Client: The target is the putative 60S ribosomal protein L38 from Entamoeba.

Target sequence: MRELNLKRVGWFPKQVQEFKQILKLLKSGSIRAVRVKTNGENTKFKVRCAKYLYTYICADKAKAEELKKAIPKDIHVVEIAKKAPKAE

Starting antibody Fv: VH: QVQLVQSGAEVKKPGASVKVSCKASGYTFTDYTLNWVRQAPRQGLEWMGMIYPLLDVTRYAQKFKDRVTMTRDTSTSTVYMELSSLRSEDTAVYYCARLSFTNPGDKQSYWGQGTLVTVSS VL: DIVMTQTPLSLSVTPGQPASISCRSSESLLDDEGNNYLYWYLHKPGQPPQLLIYLASNRLSGVPDRFSGSGSGTDFTLKISRVEAEDVGVYYCMQAFTSDLTFGGGTKVEIK

Backbone model:
Amino acid sequence: MRELNLKRVGWFPKQVQEFKQILKLLKSGSIRAVRVKTNGENTKFKVRCAKYLYTYICADKAKAEELKKAIPKDIHVVEIAKKAPKAE
Amino acid sequence: QVQLVQSGAEVKKPGASVKVSCKASGYTFTDYTLNWVRQAPRQGLEWMGMIYPLLDVTRYAQKFKDRVTMTRDTSTSTVYMELSSLRSEDTAVYYCARLSFTNPGDKQSYWGQGTLVTVSS
Amino acid sequence: DIVMTQTPLSLSVTPGQPASISCRSSESLLDDEGNNYLYWYLHKPGQPPQLLIYLASNRLSGVPDRFSGSGSGTDFTLKISRVEAEDVGVYYCMQAFTSDLTFGGGTKVEIK
């Protein structure tokens, strides 16, 4: 069963478990885009590299903000925030 | 206002090295990557690499990886591109640029004025 | 590296007539979230290049609406609905799907 679905390789996400691993990706210079989505207390980072889409889920809001500030602002960063309570 | 000001034109012999500077102003230097792009006579644009000053991260095009070095000095908001082992085909105008990839809104790409490097015997 | 192929190499266009520029990539530029990492630049004589279209189809603010980008995957098109004198220059497609950016060979647009 060789390469049953080649498109799934590019679609298949990879979990990144630790903050230092995601910083290593930043330092590699191979990041093309980042999507950031806040779901309650978690901030999910989807980091697009050529072959893989890396997913990092950060439960620490301070670390999430630190990571956002470390991403170059000219890289495609899409921030999607669906906050449950909308305060004005 | 965003400005990228490059060092002046250079004439070099084959086998020498050249180091071109690019001084940034009008924005937070460490927030954005700076790219180097060249255009040889009668040729199109060619990306050489980039540097991200905040983390001192560099990435070089495969064609140049053995001959190019990009550095930065955050105290002067300046990046440098050094190209070694120069050949006549390295004659080109060299640009530093803050490229805008995917940010929505009004953000334009910003380019230096270009630096002509002439490599001749 | 992803090879970017532009056609035609040059266009000579009567003012007010449409122009169409094709760009083909050697690999798909479409990610799994529906974004095409394809960009159109205009390099006018005596000026640095300027960005016109990002993510294949989005006009940068301030770019006239006579410019439109389309396409997906490996095939992309820039259209100018009515060419004006200020549109003269060399148009480049560029991909940022990989971190190793590559430009197309360029399409020279002239008024005739």

Consultant: The structures are computed, so every effect on binding is a prediction rather than a measurement.

Client: Numbering each chain sequentially, what comes of glutamine in place of heavy Met50 and tyrosine in place of heavy Leu99?

Consultant: The design ranks about the same, so the start remains the parent sequence. Glutamine gives up only a glancing contact with target Gly29, while tyrosine, like leucine, just grazes target Asp74.

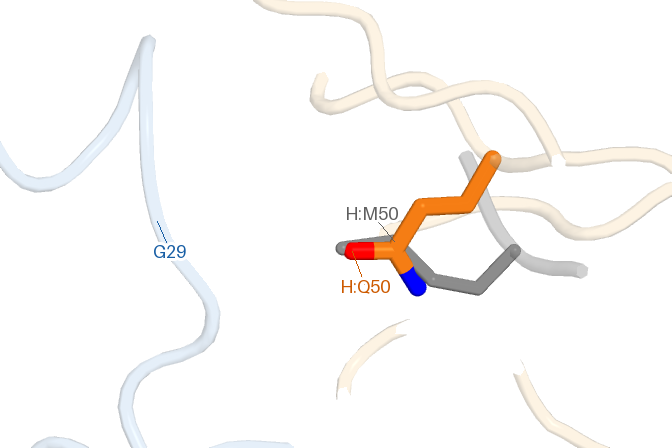
Glutamine (orange) in place of heavy Met50 (gray), with target Gly29 in blue. These views use one predicted model apiece and draw its polar contacts as dashes; some don't hold up in repeat predictions, and the text doesn't count them.

Client: And threonine in place of heavy Val57, with tryptophan in place of light Phe97?

Consultant: This ranks higher and becomes the parent sequence. Threonine keeps valine's packing against target Lys27 and adds a hydrogen bond to its backbone. Phenylalanine only brushes the target, whereas the larger tryptophan rests on target Gly10 and Arg32, with a backbone hydrogen bond to the latter. Either replacement could explain the gain.

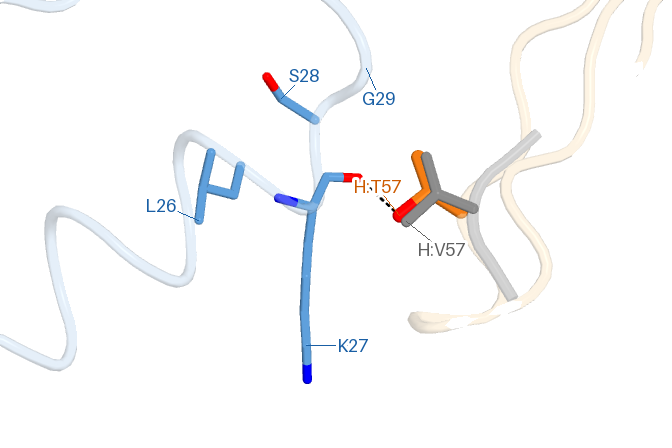
Threonine in place of heavy Val57, beside target Leu26 through Gly29.

Client: What about phenylalanine in place of both heavy Leu54 and light Trp97?

Consultant: A weaker binder is expected. Heavy position 54 still meets target Ala70. The smaller ring at light 97 keeps target Arg32 but loses Gly10, a plausible source of the cost.

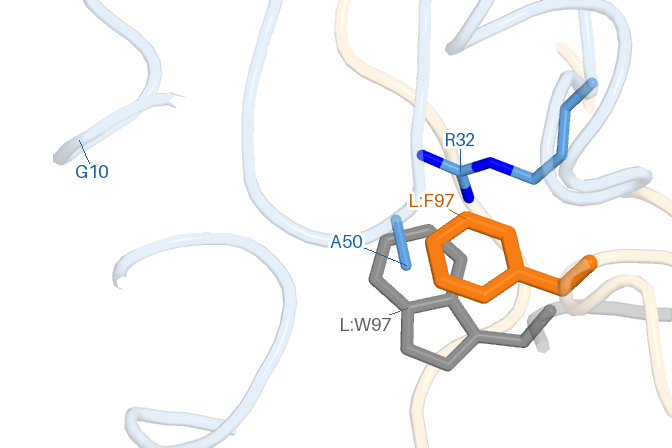
Phenylalanine in place of light Trp97, near target Gly10, Arg32 and Ala50.

Client: Histidine in place of heavy Thr33, plus aspartate in place of light Trp97?

Consultant: That ranks far lower. In the parent sequence, the threonine hydrogen-bonds to target Asp74 and the tryptophan covers target Gly10 and Arg32. The variant cannot be placed reliably on the target, so its contacts are unknown.

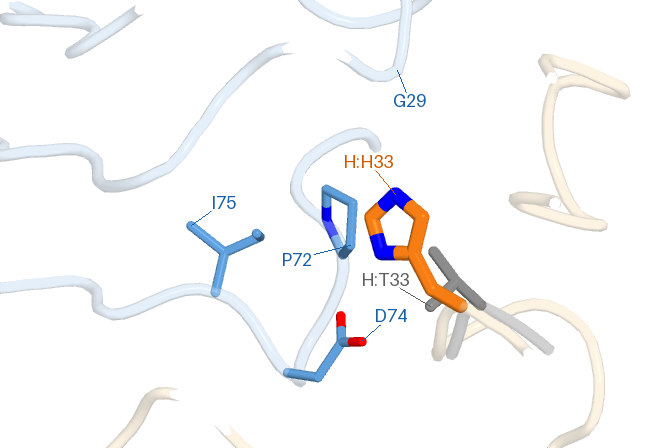
Histidine in place of heavy Thr33, with target Pro72, Asp74 and Ile75.

Client: How does aspartate in place of light Ser99 fare?

Consultant: It is expected to be a much weaker binder. Serine hydrogen-bonds to the backbone of target Gly29. Aspartate instead bonds to target Ser30 and forms a salt bridge with Arg32, which loses its packing against light Trp97. The new charge pair apparently fails to repay what it disturbs.

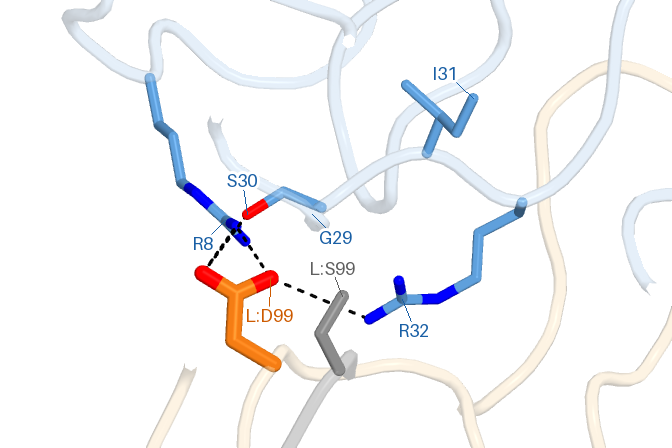
Aspartate in place of light Ser99, near target Gly29, Ser30 and Arg32.

Client: Leucine in place of heavy Asp106, and arginine in place of light Leu101?

Consultant: The design ranks higher, and both are carried forward. Leucine lies against target Asp74, where aspartate has no lasting contact and may be repelled. Nearby, heavy Phe101 gains packing on target Asp74 and Ile75, and heavy Thr102 pairs backbones with that aspartate. Neither residue at light 101 holds a target contact, though an indirect contribution is possible.

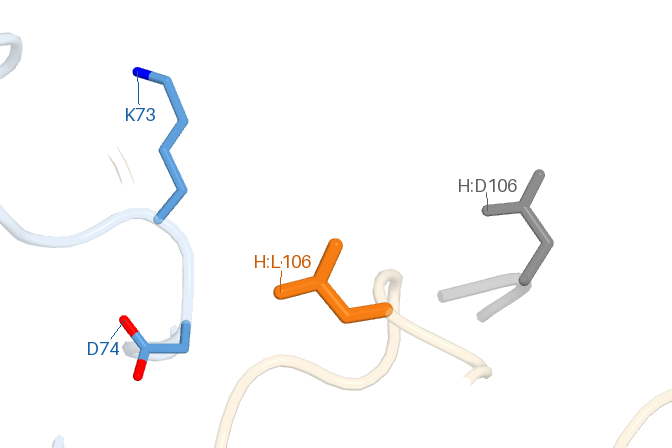
Leucine in place of heavy Asp106, near target Lys73 and Asp74, with the old binder overlaid on the new pose.

Client: What of leucine in place of heavy Phe101, with serine in place of heavy Thr102?

Consultant: The pair ranks lower. Leucine loses the ring's contacts with target Asp74 and Ile75. Serine touches target His76, but threonine's hydrogen bonds are gone, perhaps because the loop shifts without its aromatic neighbor.

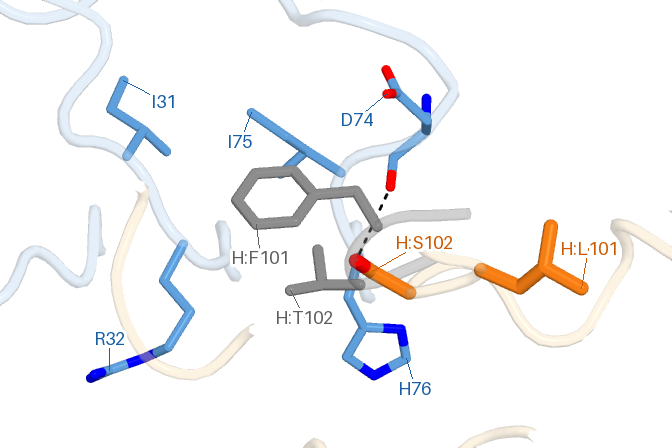
Leucine and serine in place of heavy Phe101 and Thr102, near target Arg32 and Asp74 through His76.

Client: Serine in place of heavy Tyr52, and leucine in place of light Asp32?

Consultant: A far weaker binder is predicted. Tyrosine lies over target Ala70 and Pro72 and bonds to the alanine's backbone, while serine scarcely reaches the proline. Leucine keeps contact with target Trp11 but cannot make aspartate's salt bridge to Arg48. Both losses may matter.

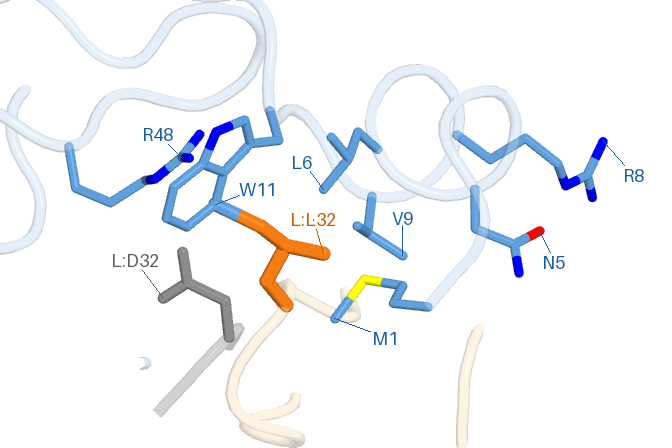
Leucine in place of light Asp32, near target Trp11 and Arg48.

Client: And proline in place of heavy Ser100?

Consultant: It ranks higher and joins the parent sequence. Neither residue engages the target steadily, although light Trp97 gains contact with target Val9. Proline restricts the backbone, so it may hold the third heavy-chain binding loop in a useful shape.

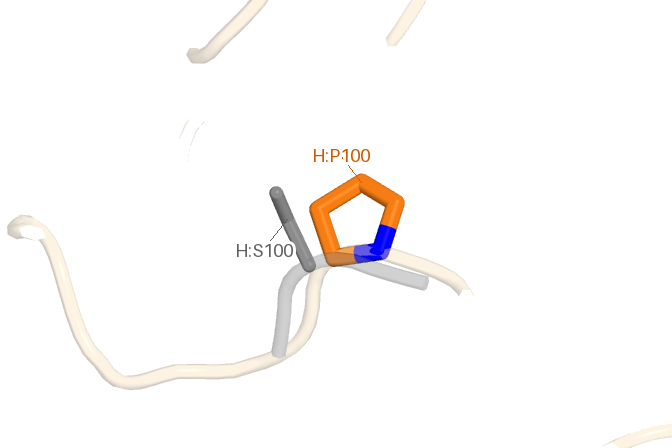
Proline in place of heavy Ser100, with no target residue close enough to draw.

Client: Tyrosine in place of heavy Phe101?

Consultant: The ranking is essentially unchanged, and phenylalanine stays. Both rings sit against target Asp74 and Ile75. Tyrosine adds a hydrogen bond to the backbone of target Ile31, possibly offset by light Trp97 leaving target Val9.

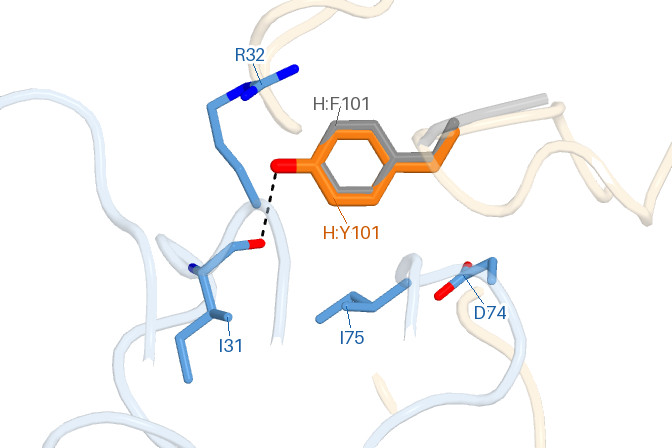
Tyrosine in place of heavy Phe101, near target Ile31, Asp74 and Ile75.

Client: How about arginine in place of heavy Thr102, with isoleucine in place of light Trp97?

Consultant: This ranks much lower. Arginine still bonds to the target backbone but brings positive charge close to target Arg32. Isoleucine only skims that residue, giving up tryptophan's packing and backbone bond. Repulsion and lost packing probably combine.

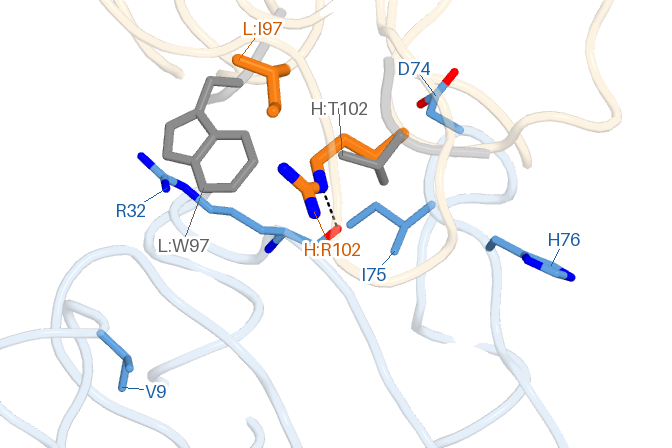
Arginine in place of heavy Thr102 and isoleucine in place of light Trp97, near target Val9, Arg32 and His76.

Client: Alanine in place of heavy Pro104, and isoleucine in place of heavy Leu106?

Consultant: The design is expected to be a weaker binder. Alanine loses proline's contact with target His76, while isoleucine still reaches target Asp74. That suggests the missing proline matters, though isoleucine's different branching could also cost something.

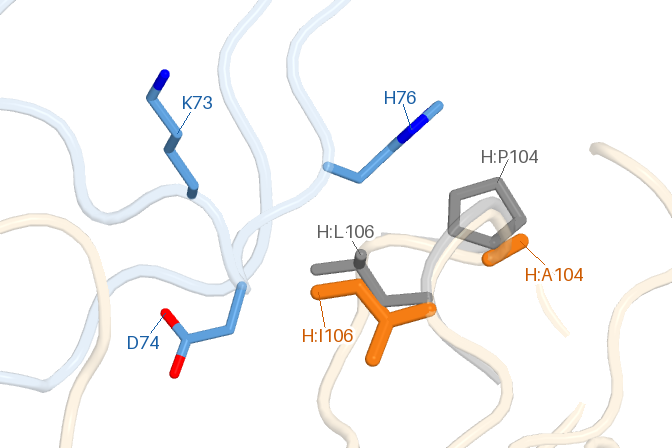
Alanine and isoleucine in place of heavy Pro104 and Leu106, near target Lys73, Asp74 and His76.

Client: Isoleucine in place of heavy Tyr52, with tyrosine in place of light Ser99?

Consultant: It ranks lower. Isoleucine retains target Pro72 but loses the packing and hydrogen bond at Ala70. The new tyrosine trades serine's bond to target Gly29 for one to the Leu26 backbone and leans on Gly29 and Ile75. Meanwhile, heavy Thr57 loses its bond to target Lys27.

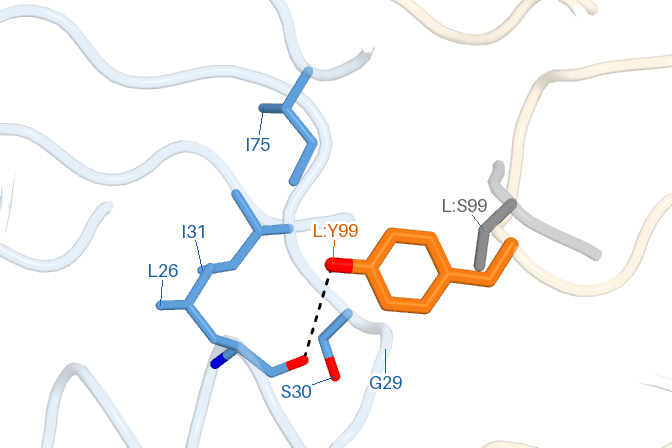
Tyrosine in place of light Ser99, near target Leu26, Gly29 and Ile75.

Client: What happens with glycine in place of heavy Thr33 and aspartate in place of light Glu33?

Consultant: They rank about level with the parent sequence, which stays. Glycine keeps only the backbone bond to target Asp74, but heavy Tyr52 switches from target Ala70 to Asp74, perhaps compensating. The shorter acid preserves the salt bridge to target Arg35.

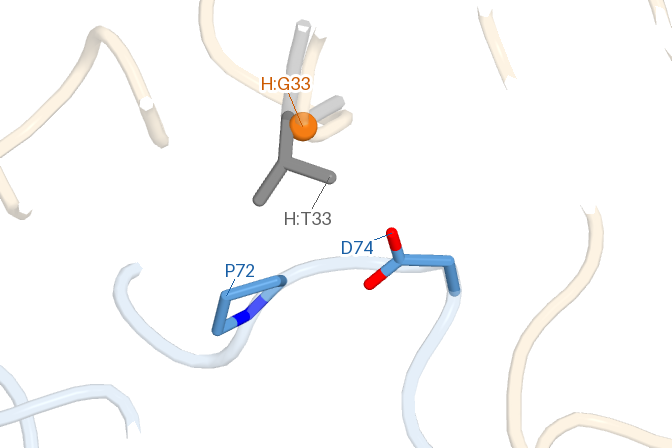
Glycine in place of heavy Thr33, beside target Pro72 and Asp74.

Client: Valine in place of heavy Thr57, and serine in place of heavy Thr102?

Consultant: This combination ranks lower. Serine keeps threonine's contacts here, so the likelier cause is valine, which has no hydroxyl to bond with the backbone of target Lys27.

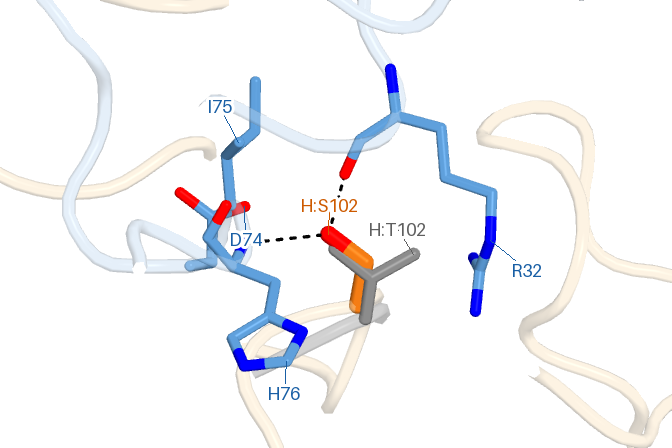
Serine in place of heavy Thr102, near target Arg32, Asp74 and His76.

Client: Methionine in place of heavy Phe101?

Consultant: The prediction is a weaker binder. Methionine also touches target Asp74 and Ile75, so those contacts do not explain the drop. A flat, rigid ring may fit better than a flexible chain.

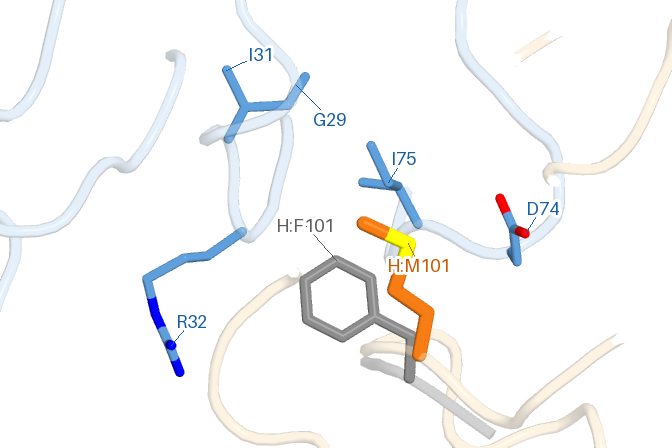
Methionine in place of heavy Phe101, near target Ile31, Asp74 and Ile75.

Client: And glutamine in place of heavy Arg59?

Consultant: That design ranks lower. Arginine bonds to the backbone of target Ser28 and lies along Gly29. Glutamine hardly reaches, probably because it is shorter, and heavy Thr57 also loses its bond to target Lys27.

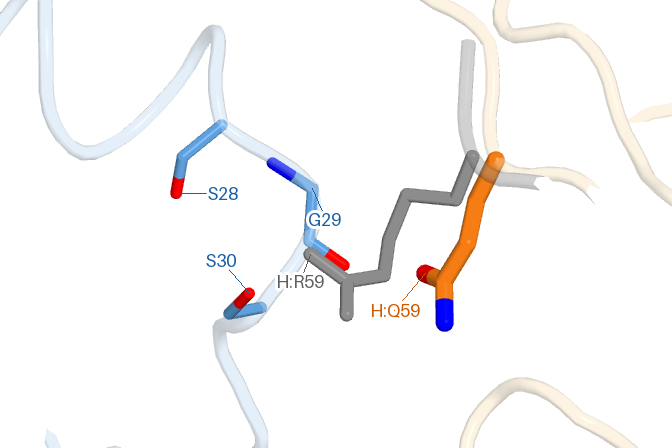
Glutamine in place of heavy Arg59, beside target Ser28, Gly29 and Ser30.

Client: Isoleucine in place of heavy Thr58, with serine in place of heavy Thr102?

Consultant: The ranking holds about steady, and neither is kept. Heavy position 58 has no stable target contact either way. Serine preserves the bonds to the backbone of target Arg32, Asp74 and His76, suggesting that its partner replacements account for the earlier declines.

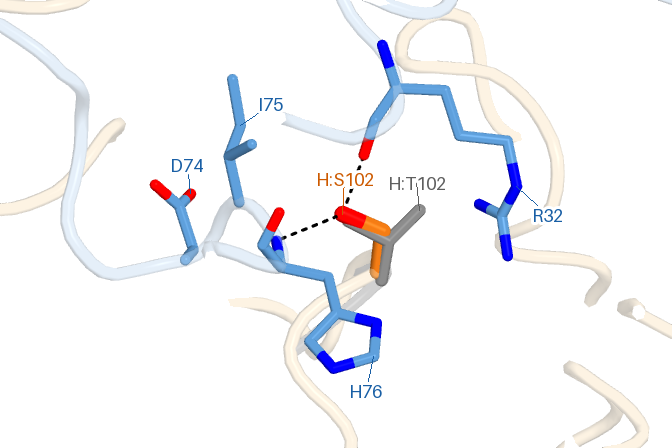
Serine in place of heavy Thr102, with target Arg32 and Asp74 through His76.

Client: Which design is best overall?

Consultant: The one carrying heavy Thr57, Pro100 and Leu106 with light Trp97 and Arg101. It ranks far higher than the start, and its predicted interface is confident.

Its sequence: VH: QVQLVQSGAEVKKPGASVKVSCKASGYTFTDYTLNWVRQAPRQGLEWMGMIYPLLDTTRYAQKFKDRVTMTRDTSTSTVYMELSSLRSEDTAVYYCARLPFTNPGLKQSYWGQGTLVTVSS VL: DIVMTQTPLSLSVTPGQPASISCRSSESLLDDEGNNYLYWYLHKPGQPPQLLIYLASNRLSGVPDRFSGSGSGTDFTLKISRVEAEDVGVYYCMQAWTSDRTFGGGTKVEIK

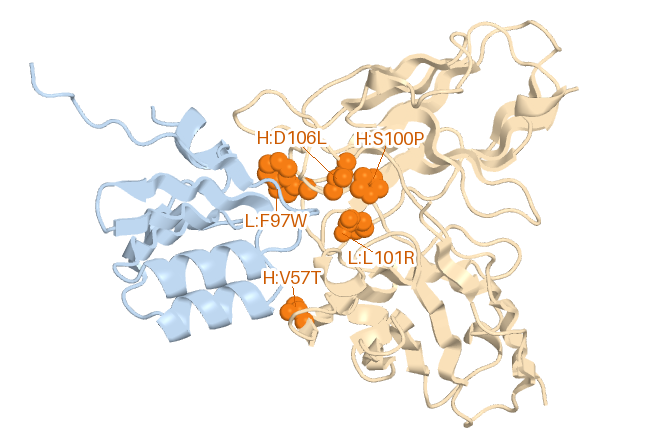
The final complex, with the target pale blue, the binder pale orange and side chains that differ from the start as orange spheres.

Client: So what does this target want from a binder?

Consultant: Along target Ala70 to His76, the predictions favor tyrosine at heavy 52, an aromatic ring at heavy 101 and a small hydroxyl side chain at heavy 102, supported by heavy Pro100. Heavy Pro104 and Leu106 also appear useful. Along target Lys27 to Gly29, they favor hydrogen bonds to the backbone from heavy Thr57, heavy Arg59 and light Ser99. Target Arg32 seems best served by the broad ring of light Trp97, and target Arg35 pairs with either acid at light 33. Many of these preferences rest on paired replacements, so individual credit is uncertain.

The predictions argue against shrinking the contacting aromatics, placing aspartate at light 99 and, probably, setting like charges beside target Arg32 or Asp74. An added hydrogen bond or salt bridge is no assurance of a higher rank when existing packing is lost.